Biochemist: The target is a bacterial ParE-like toxin domain protein from a type II toxin-antitoxin system.

Its sequence: MKMLFKPPFRKFVKKQSRSFQLAIEDEVEKILNNTDIGETKKGDLSEFKVHKCNFKGQQFLIAYHLEKHCIILYMIGSHENFYLKLKRHLKEAE

The starting nanobody: QVQLVESGGALVQPGGSLRLSCAASGRTISDYAMRWYRQAPGKEREWVAYIRSGGSLALYEDSVKGRFTISRDDARNTVYLQMNSLKPEDTAVYYCAALLSLILSDEEYWGQGTQVTVSS

Predicted structure:
């Protein structure tokens, strides 16, 4: 199982404190350990699963997509406008 | 620059136990997440276990949960994999790996591997 990180994901992580970066990596490892951990979405986002995480009392979300031999980490961010931003990124990638 | 050397691989019977060691040198591993991988003949390398830098979080591949335990001793610069209730399916070369960042860097340090064979 190979992991790919899209630019929005990497850019977000690069800006965070080391302690938050470590917490994010733990959550990515949890996804690798169980790819069904994320909630499957409907409609335009039906190809995505979203893993809901907490760090120091604040929620953050990880959107990922599964292919045959690959997990694509698409976006990470706070809950506010997360799904709107995700839909926007999908339109730009098309 | 990190060098990793695995040891403790052996031939054991089904139901047996082994403890693998991964000795690190060149730098301390206290800031690294440490992982065990394994590769059976003709198969791709697969993740087995993970232990976070500085923390107590450990994660395991489903087929080894409850049988394998990863641990770290940062004072001795060493990571361990305790393997209990071994099965023929656990036969593989086991590799220790140190990754500073999974997301931001492809920088990886790998050991040479140690052979574990589980056979009647």
């Amino acid at each position: 199982m190979k992991m790919l990180f899209k630019p929005p994901f990497r850019k977000f992580v690069k800006k965070q404190s080391r302690s938050f970066q470590l917490a994010i990596e733990d959550e990515v490892e949890k996804i690798l350990n169980n790819t069904d951990i994320g909630e499957t979405k409907k409609g335009d986002l039906s190809e995505f699963k979203v893993h809901k995480c907490n760090f120091k009392g604040q929620q953050f979300l990880i959107a990922y997509h599964l292919e045959k031999h690959c997990i694509i980490l698409y976006m990470i961010g706070s809950h506010e406008n997360f799904y709107l931003k995700l839909k926007r990124h999908l339109k730009e990638a098309e | 620059q990190v060098q990793l050397v695995e040891s403790g691989g052996a031939l054991v019977q089904p139901g047996g136990s082994l403890r693998l060691s991964c000795a690190a040198s060149g730098r301390t591993i206290s800031d690294y997440a440490m992982r065990w991988y394994r590769q059976a003949p003709g198969k791709e390398r697969e993740w087995v276990a993970y232990i976070r830098s500085g923390g107590s979080l450990a994660l395991y591949e489903d087929s080894v949960k409850g049988r394998f335990t990863i641990s770290r001793d940062d004072a001795r610069n060493t990571v361990y994999l305790q393997m209990n209730s071994l099965k023929p399916e656990d036969t593989a070369v086991y590799y220790c790996a140190a990754l500073l960042s999974l997301i931001l860097s492809d920088e990886e340090y790998w050991g040479q591997g140690t052979q574990v064979t589980v056979s009647s």

Structural biologist: Every structure and outcome here is a computer prediction, with nothing measured in a lab.

Biochemist: Numbering each chain sequentially, should the binder's Asp106Asn mutation weaken binding?

Structural biologist: No, predicted binding is about the same. Neither side chain at this CDR3 position keeps a contact with the target, which may be why losing the charge matters little. The starting design remains our template.

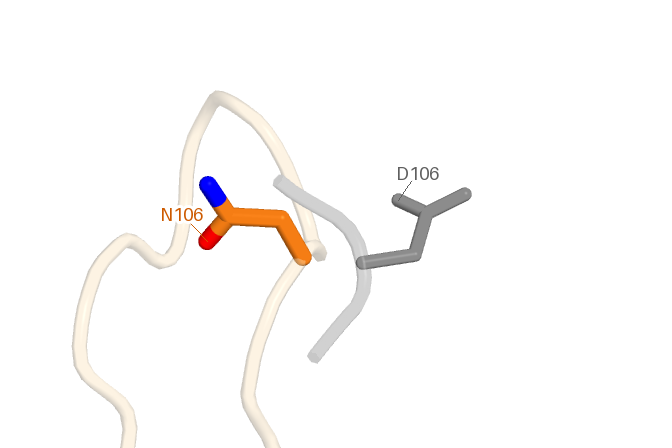
Asp106Asn, with the old side chain gray and the new one orange; target residues, blue in close-ups, are too distant to appear here. Only one of the repeated predictions is pictured each time, with dashes for its possible hydrogen bonds; the text follows the consensus of the predictions, so the two can differ.

Biochemist: How should Leu104Thr rank against the template?

Structural biologist: Below it in predicted binding, so leucine stays. From CDR3 it rests against the target's helical residues Arg10, Val13 and Lys14, whereas the threonine variant cannot be placed reliably. Threonine is probably too short and polar to cover that patch.

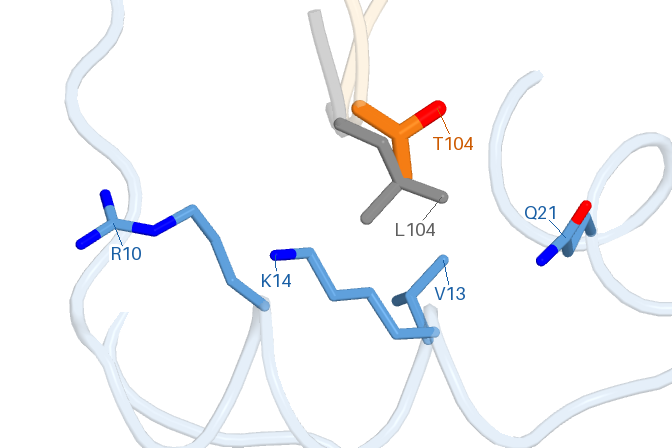
Leu104Thr, with target residues Arg10, Val13, Lys14 and Gln21.

Biochemist: Can Asp31Gln be regarded as beneficial?

Structural biologist: No, it is predicted to be inconsequential and is not kept. In CDR1, aspartate only grazes the target's Arg18. The glutamine variant makes a backbone hydrogen bond to that residue, apparently with little net benefit.

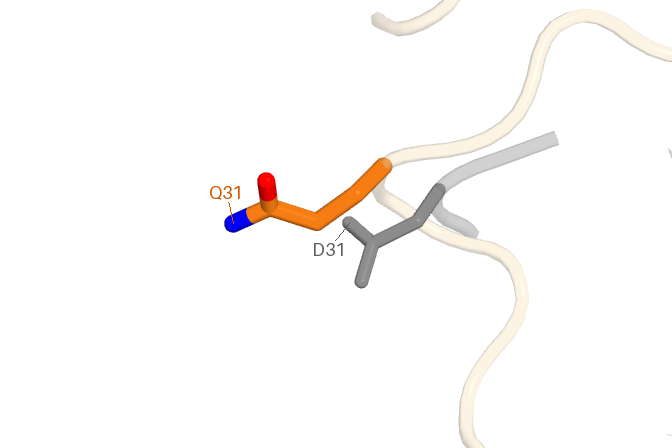
Asp31Gln, with no target residue near enough to draw.

Biochemist: Should Ser101Arg bind worse than the template?

Structural biologist: No, it is expected to bind similarly, and serine stays. This CDR3 residue trades a hydrogen bond to the target's Glu25 for packing against Met3 and a salt bridge with Glu29. The pose shifts, however: binder Leu100 loses its backbone hydrogen bond to Arg18, and binder Leu102 loses both its Met3 contact and its backbone hydrogen bond to Glu25. Gains and losses plausibly cancel.

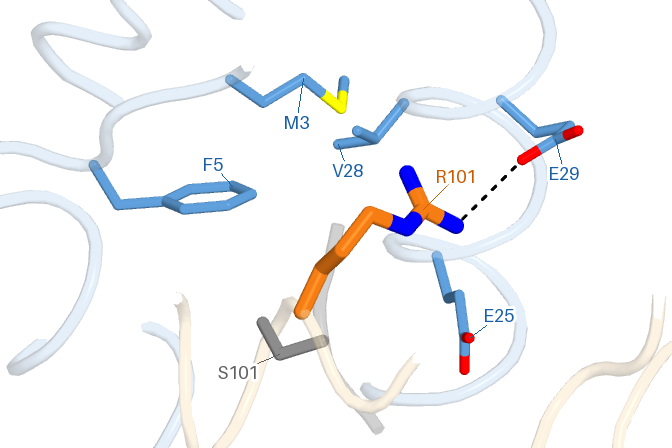
Ser101Arg, with target residues including Met3, Glu25 and Glu29.

Biochemist: Where does Leu99Arg rank?

Structural biologist: Above the template in predicted binding, so it is carried forward. Neither residue at this CDR3 position touches the target consistently, and binder Leu104 loses its packing against the target's Arg10. The contacts do not explain the gain.

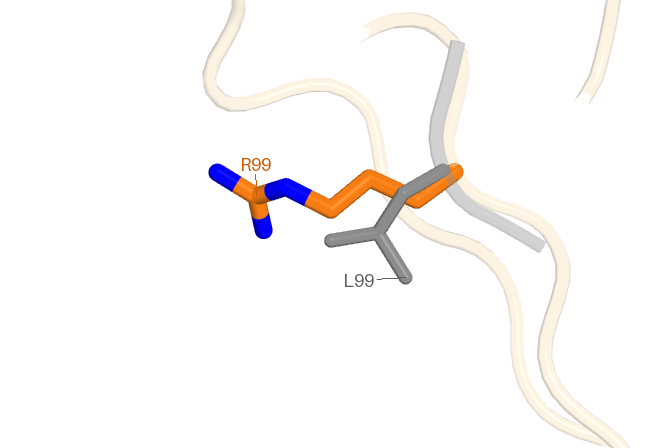
Leu99Arg, with no target residue close enough to show.

Biochemist: Does Ser101Tyr help the new template engage the target?

Structural biologist: No, it is predicted to be detrimental, so we keep serine. Its hydrogen bond to the target's Glu25 gives way to a glancing contact, and binder Ile103 stops packing against Arg10. Size alone is an unlikely cause, since arginine is tolerated in the earlier step. Tyrosine seems to offer nothing in exchange for the lost bond.

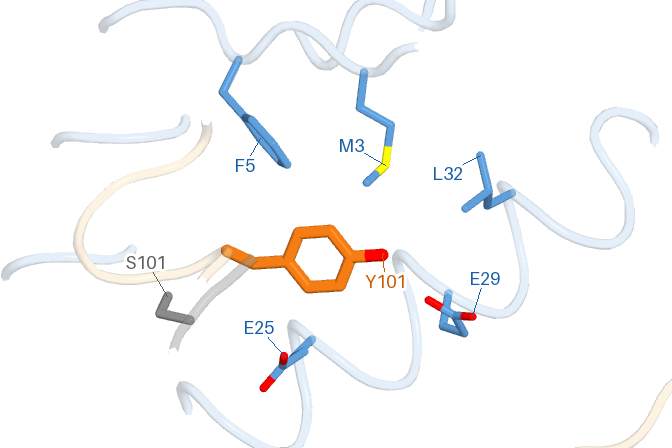
Ser101Tyr, with target residues including Met3, Glu25 and Glu29.

Biochemist: Should we expect weaker binding from Arg35His?

Structural biologist: No, the prediction is about level, and arginine stays. Its salt bridge from CDR1 to the target's Glu29 becomes a hydrogen bond, while binder Ile103 loses its packing against Arg10. A polar partner for Glu29 may be enough here.

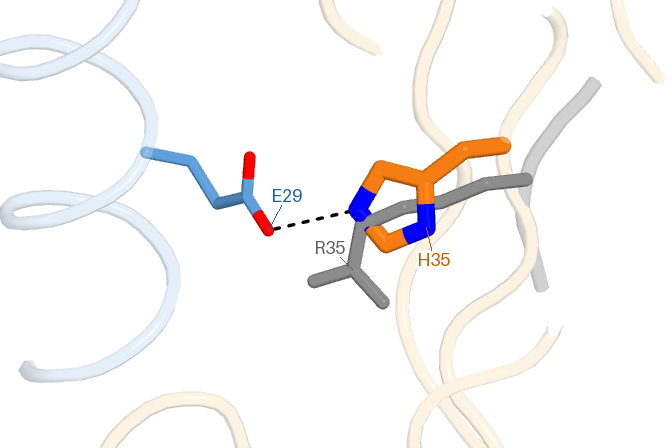
Arg35His, with the target's Glu29.

Biochemist: How does Leu102Phe compare with the template?

Structural biologist: It falls far below in predicted binding and is dropped. In CDR3, leucine lies against the target's Met3 and makes a backbone hydrogen bond to Glu25. With phenylalanine, no dependable binding arrangement emerges. The larger, rigid ring may not fit.

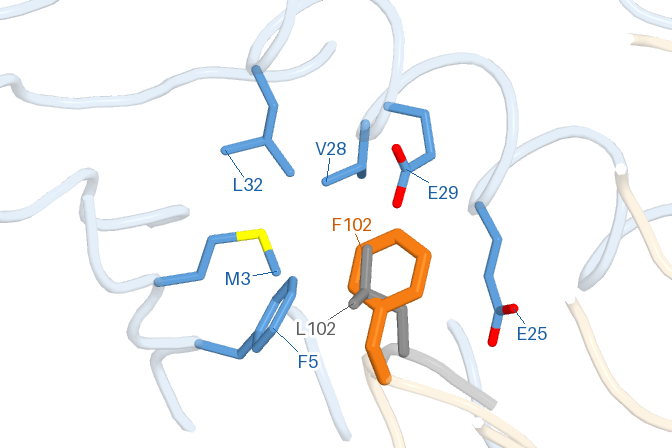
Leu102Phe, with target residues including Met3, Phe5, Glu25 and Val28.

Biochemist: Is Ser53Phe a beneficial mutation?

Structural biologist: No, modelled binding is worse, so serine remains. Both side chains sit against the target's Leu22 from CDR2. A ring might seem a good partner for leucine, and the contacts leave the decline unexplained.

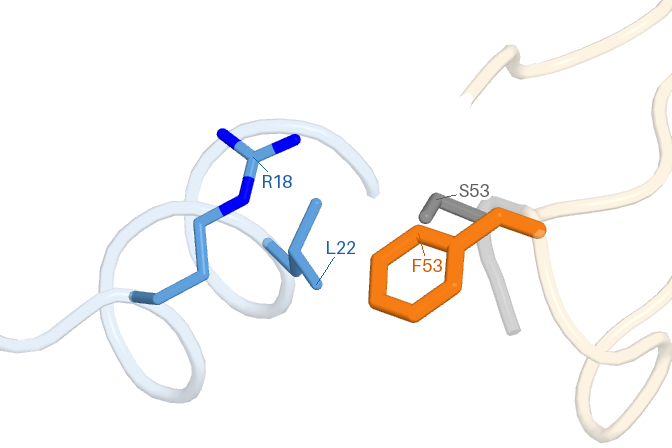
Ser53Phe, with target residues Arg18 and Leu22.

Biochemist: Should Ala33Gln bind less well than the template?

Structural biologist: No, it is predicted to bind better, and it joins Arg99 in the template. Alanine makes no lasting contact from this CDR1 position, whereas glutamine hydrogen-bonds to the target's Glu25. Its extra length probably brings an amide donor within reach of the carboxylate.

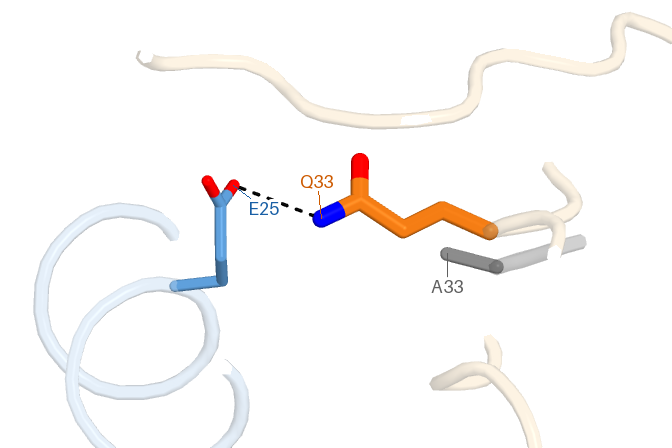
Ala33Gln, with the target's Glu25.

Biochemist: Where should we place Tyr50Asn?

Structural biologist: Far below the template in predicted binding, so tyrosine stays. From CDR2 it hydrogen-bonds to the target's Asp26 and leans on Glu29, while asparagine merely brushes Glu29, presumably being too short for either job.

Elsewhere, binder Leu100 gains a backbone hydrogen bond to Arg18, and binder Leu102 gains packing against Glu25 and Val28. That apparently cannot compensate, especially as the binder also loses Gln33's bond to Glu25, Leu59's packing against Lys30 and Ile103's against Arg10.

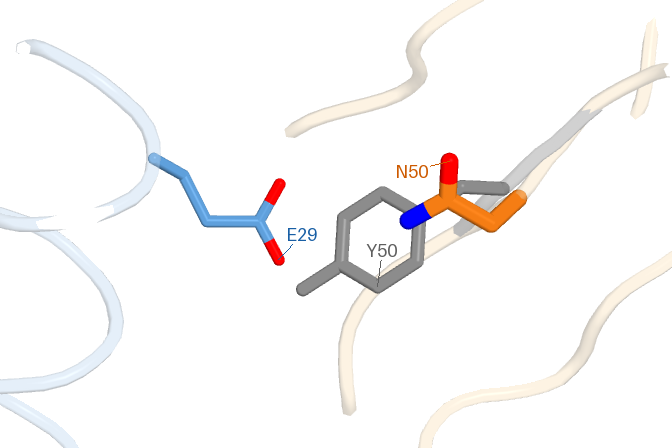
Tyr50Asn, with the target's Glu29.

Biochemist: Can Leu57Pro be counted as helpful?

Structural biologist: Yes, predicted binding improves, and proline enters the template. Both residues contact the target's Asp26 from CDR2. The new contacts are in CDR3, where Leu102 settles against the target's Val28 and Glu29, and Ile103 against Val28. Proline restricts the backbone, which may subtly change how the binder sits.

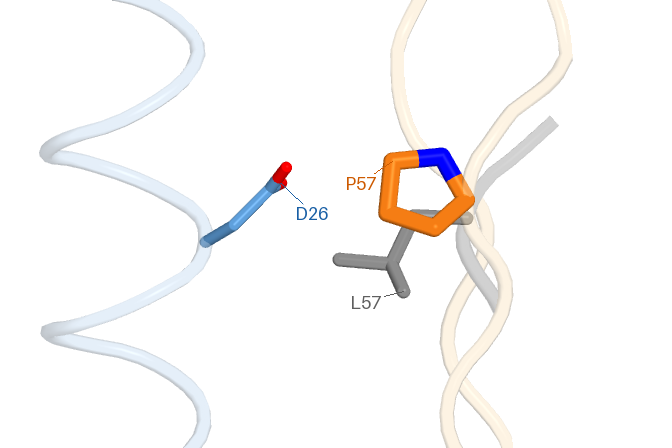
Leu57Pro, with the target's Asp26.

Biochemist: Should Ile103Trp make binding worse?

Structural biologist: Yes, far worse by prediction, so isoleucine is retained. It nestles among the target's Phe5, Phe9, Arg10, Val13, Glu25 and Val28, with backbone hydrogen bonds to Arg10 and Glu25. The tryptophan variant has no trustworthy placement, suggesting that this largely hydrophobic pocket cannot take such a bulky ring.

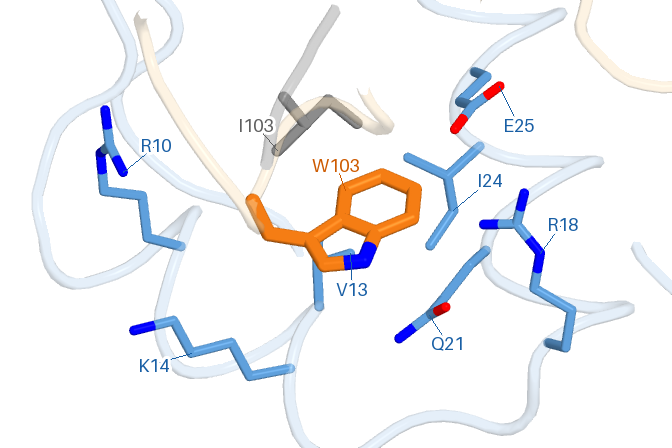
Ile103Trp, with target residues including Arg10, Val13 and Glu25.

Biochemist: How should Pro57His be ranked?

Structural biologist: Above the template in computed binding, so histidine replaces proline. It only skims the target's Asp26, where proline packs, but the binder's Tyr50 and Arg52 now press against Asp26, and its Ser53 hydrogen-bonds to the target's Arg18. Histidine may let its CDR2 neighbours approach more closely, so proline's rigidity does not seem essential.

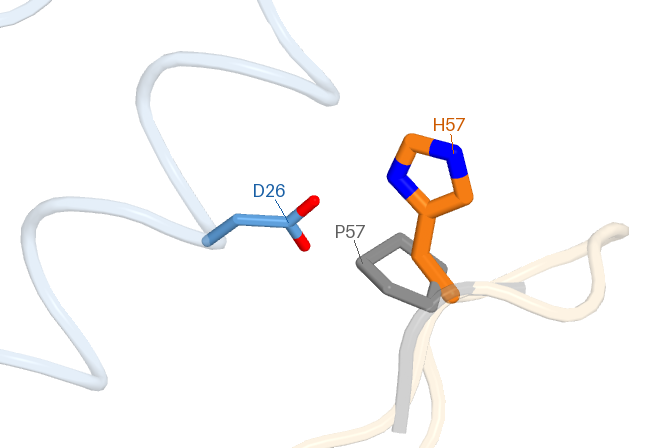
Pro57His, with the target's Asp26.

Biochemist: Does Leu59Gly benefit engagement?

Structural biologist: No, it is predicted to be highly detrimental and is discarded. This CDR2 leucine lies across the target's Glu29 and Lys30, and with glycine the binder's position becomes uncertain. Charged side chains have nonpolar stems that leucine can cover. Glycine removes that cover and may also loosen the backbone.

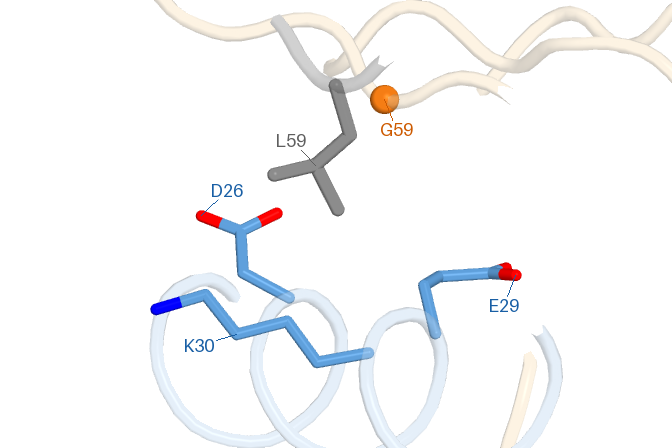
Leu59Gly, with target residues Asp26, Glu29 and Lys30.

Biochemist: Should Gln33Tyr bind worse than the template?

Structural biologist: Yes, predicted binding is far worse, so glutamine stays. Tyrosine rests against the target's Leu22 and Glu25 but gives up the hydrogen bond to Glu25. Binder Arg35 also loses packing against Glu29, as does binder Leu102 against Val28. Alanine lacks that bond too, so the ring may do additional harm by crowding the interface.

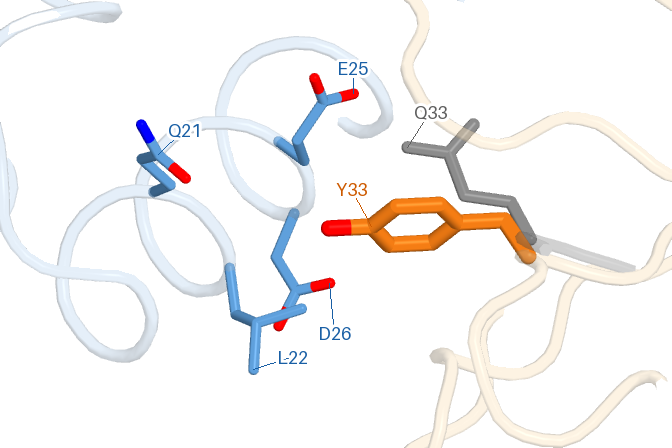
Gln33Tyr, with target residues Gln21, Leu22, Glu25 and Asp26.

Biochemist: Which design comes out best overall?

Structural biologist: The one carrying Ala33Gln, Leu57His and Leu99Arg. It is predicted to bind far better than the start, with a confidently modelled interface.

Its sequence: QVQLVESGGALVQPGGSLRLSCAASGRTISDYQMRWYRQAPGKEREWVAYIRSGGSHALYEDSVKGRFTISRDDARNTVYLQMNSLKPEDTAVYYCAARLSLILSDEEYWGQGTQVTVSS

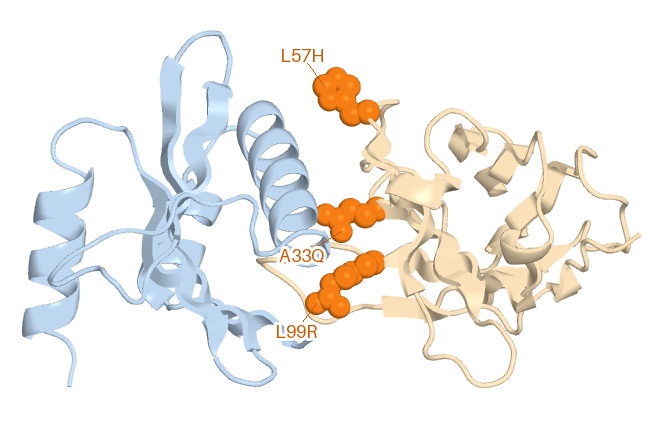
The final complex, with the target pale blue, the binder pale orange and side chains that differ from the start as orange spheres.

Biochemist: What does this target want from a binder?

Structural biologist: The predictions favor medium-sized aliphatic side chains in CDR3: Leu102 against the target's Met3 and Val28, Ile103 among Phe5, Phe9 and Val13, and Leu104 over Val13 and Lys14. In CDR2, Leu59 similarly covers the target's Glu29 and Lys30.

They also favor hydrogen-bond donors and positive charges facing the target's acidic helix: Gln33 and Ser101 for Glu25, Tyr50 and Arg52 for Asp26, and arginine or histidine at 35 for Glu29. The binder's His57 and Arg99 are preferred despite little or no direct contact.

They argue against the large aromatic replacements tried at binder positions 33, 53, 101, 102 and 103, and against shortening Tyr50, Leu59 or Leu104.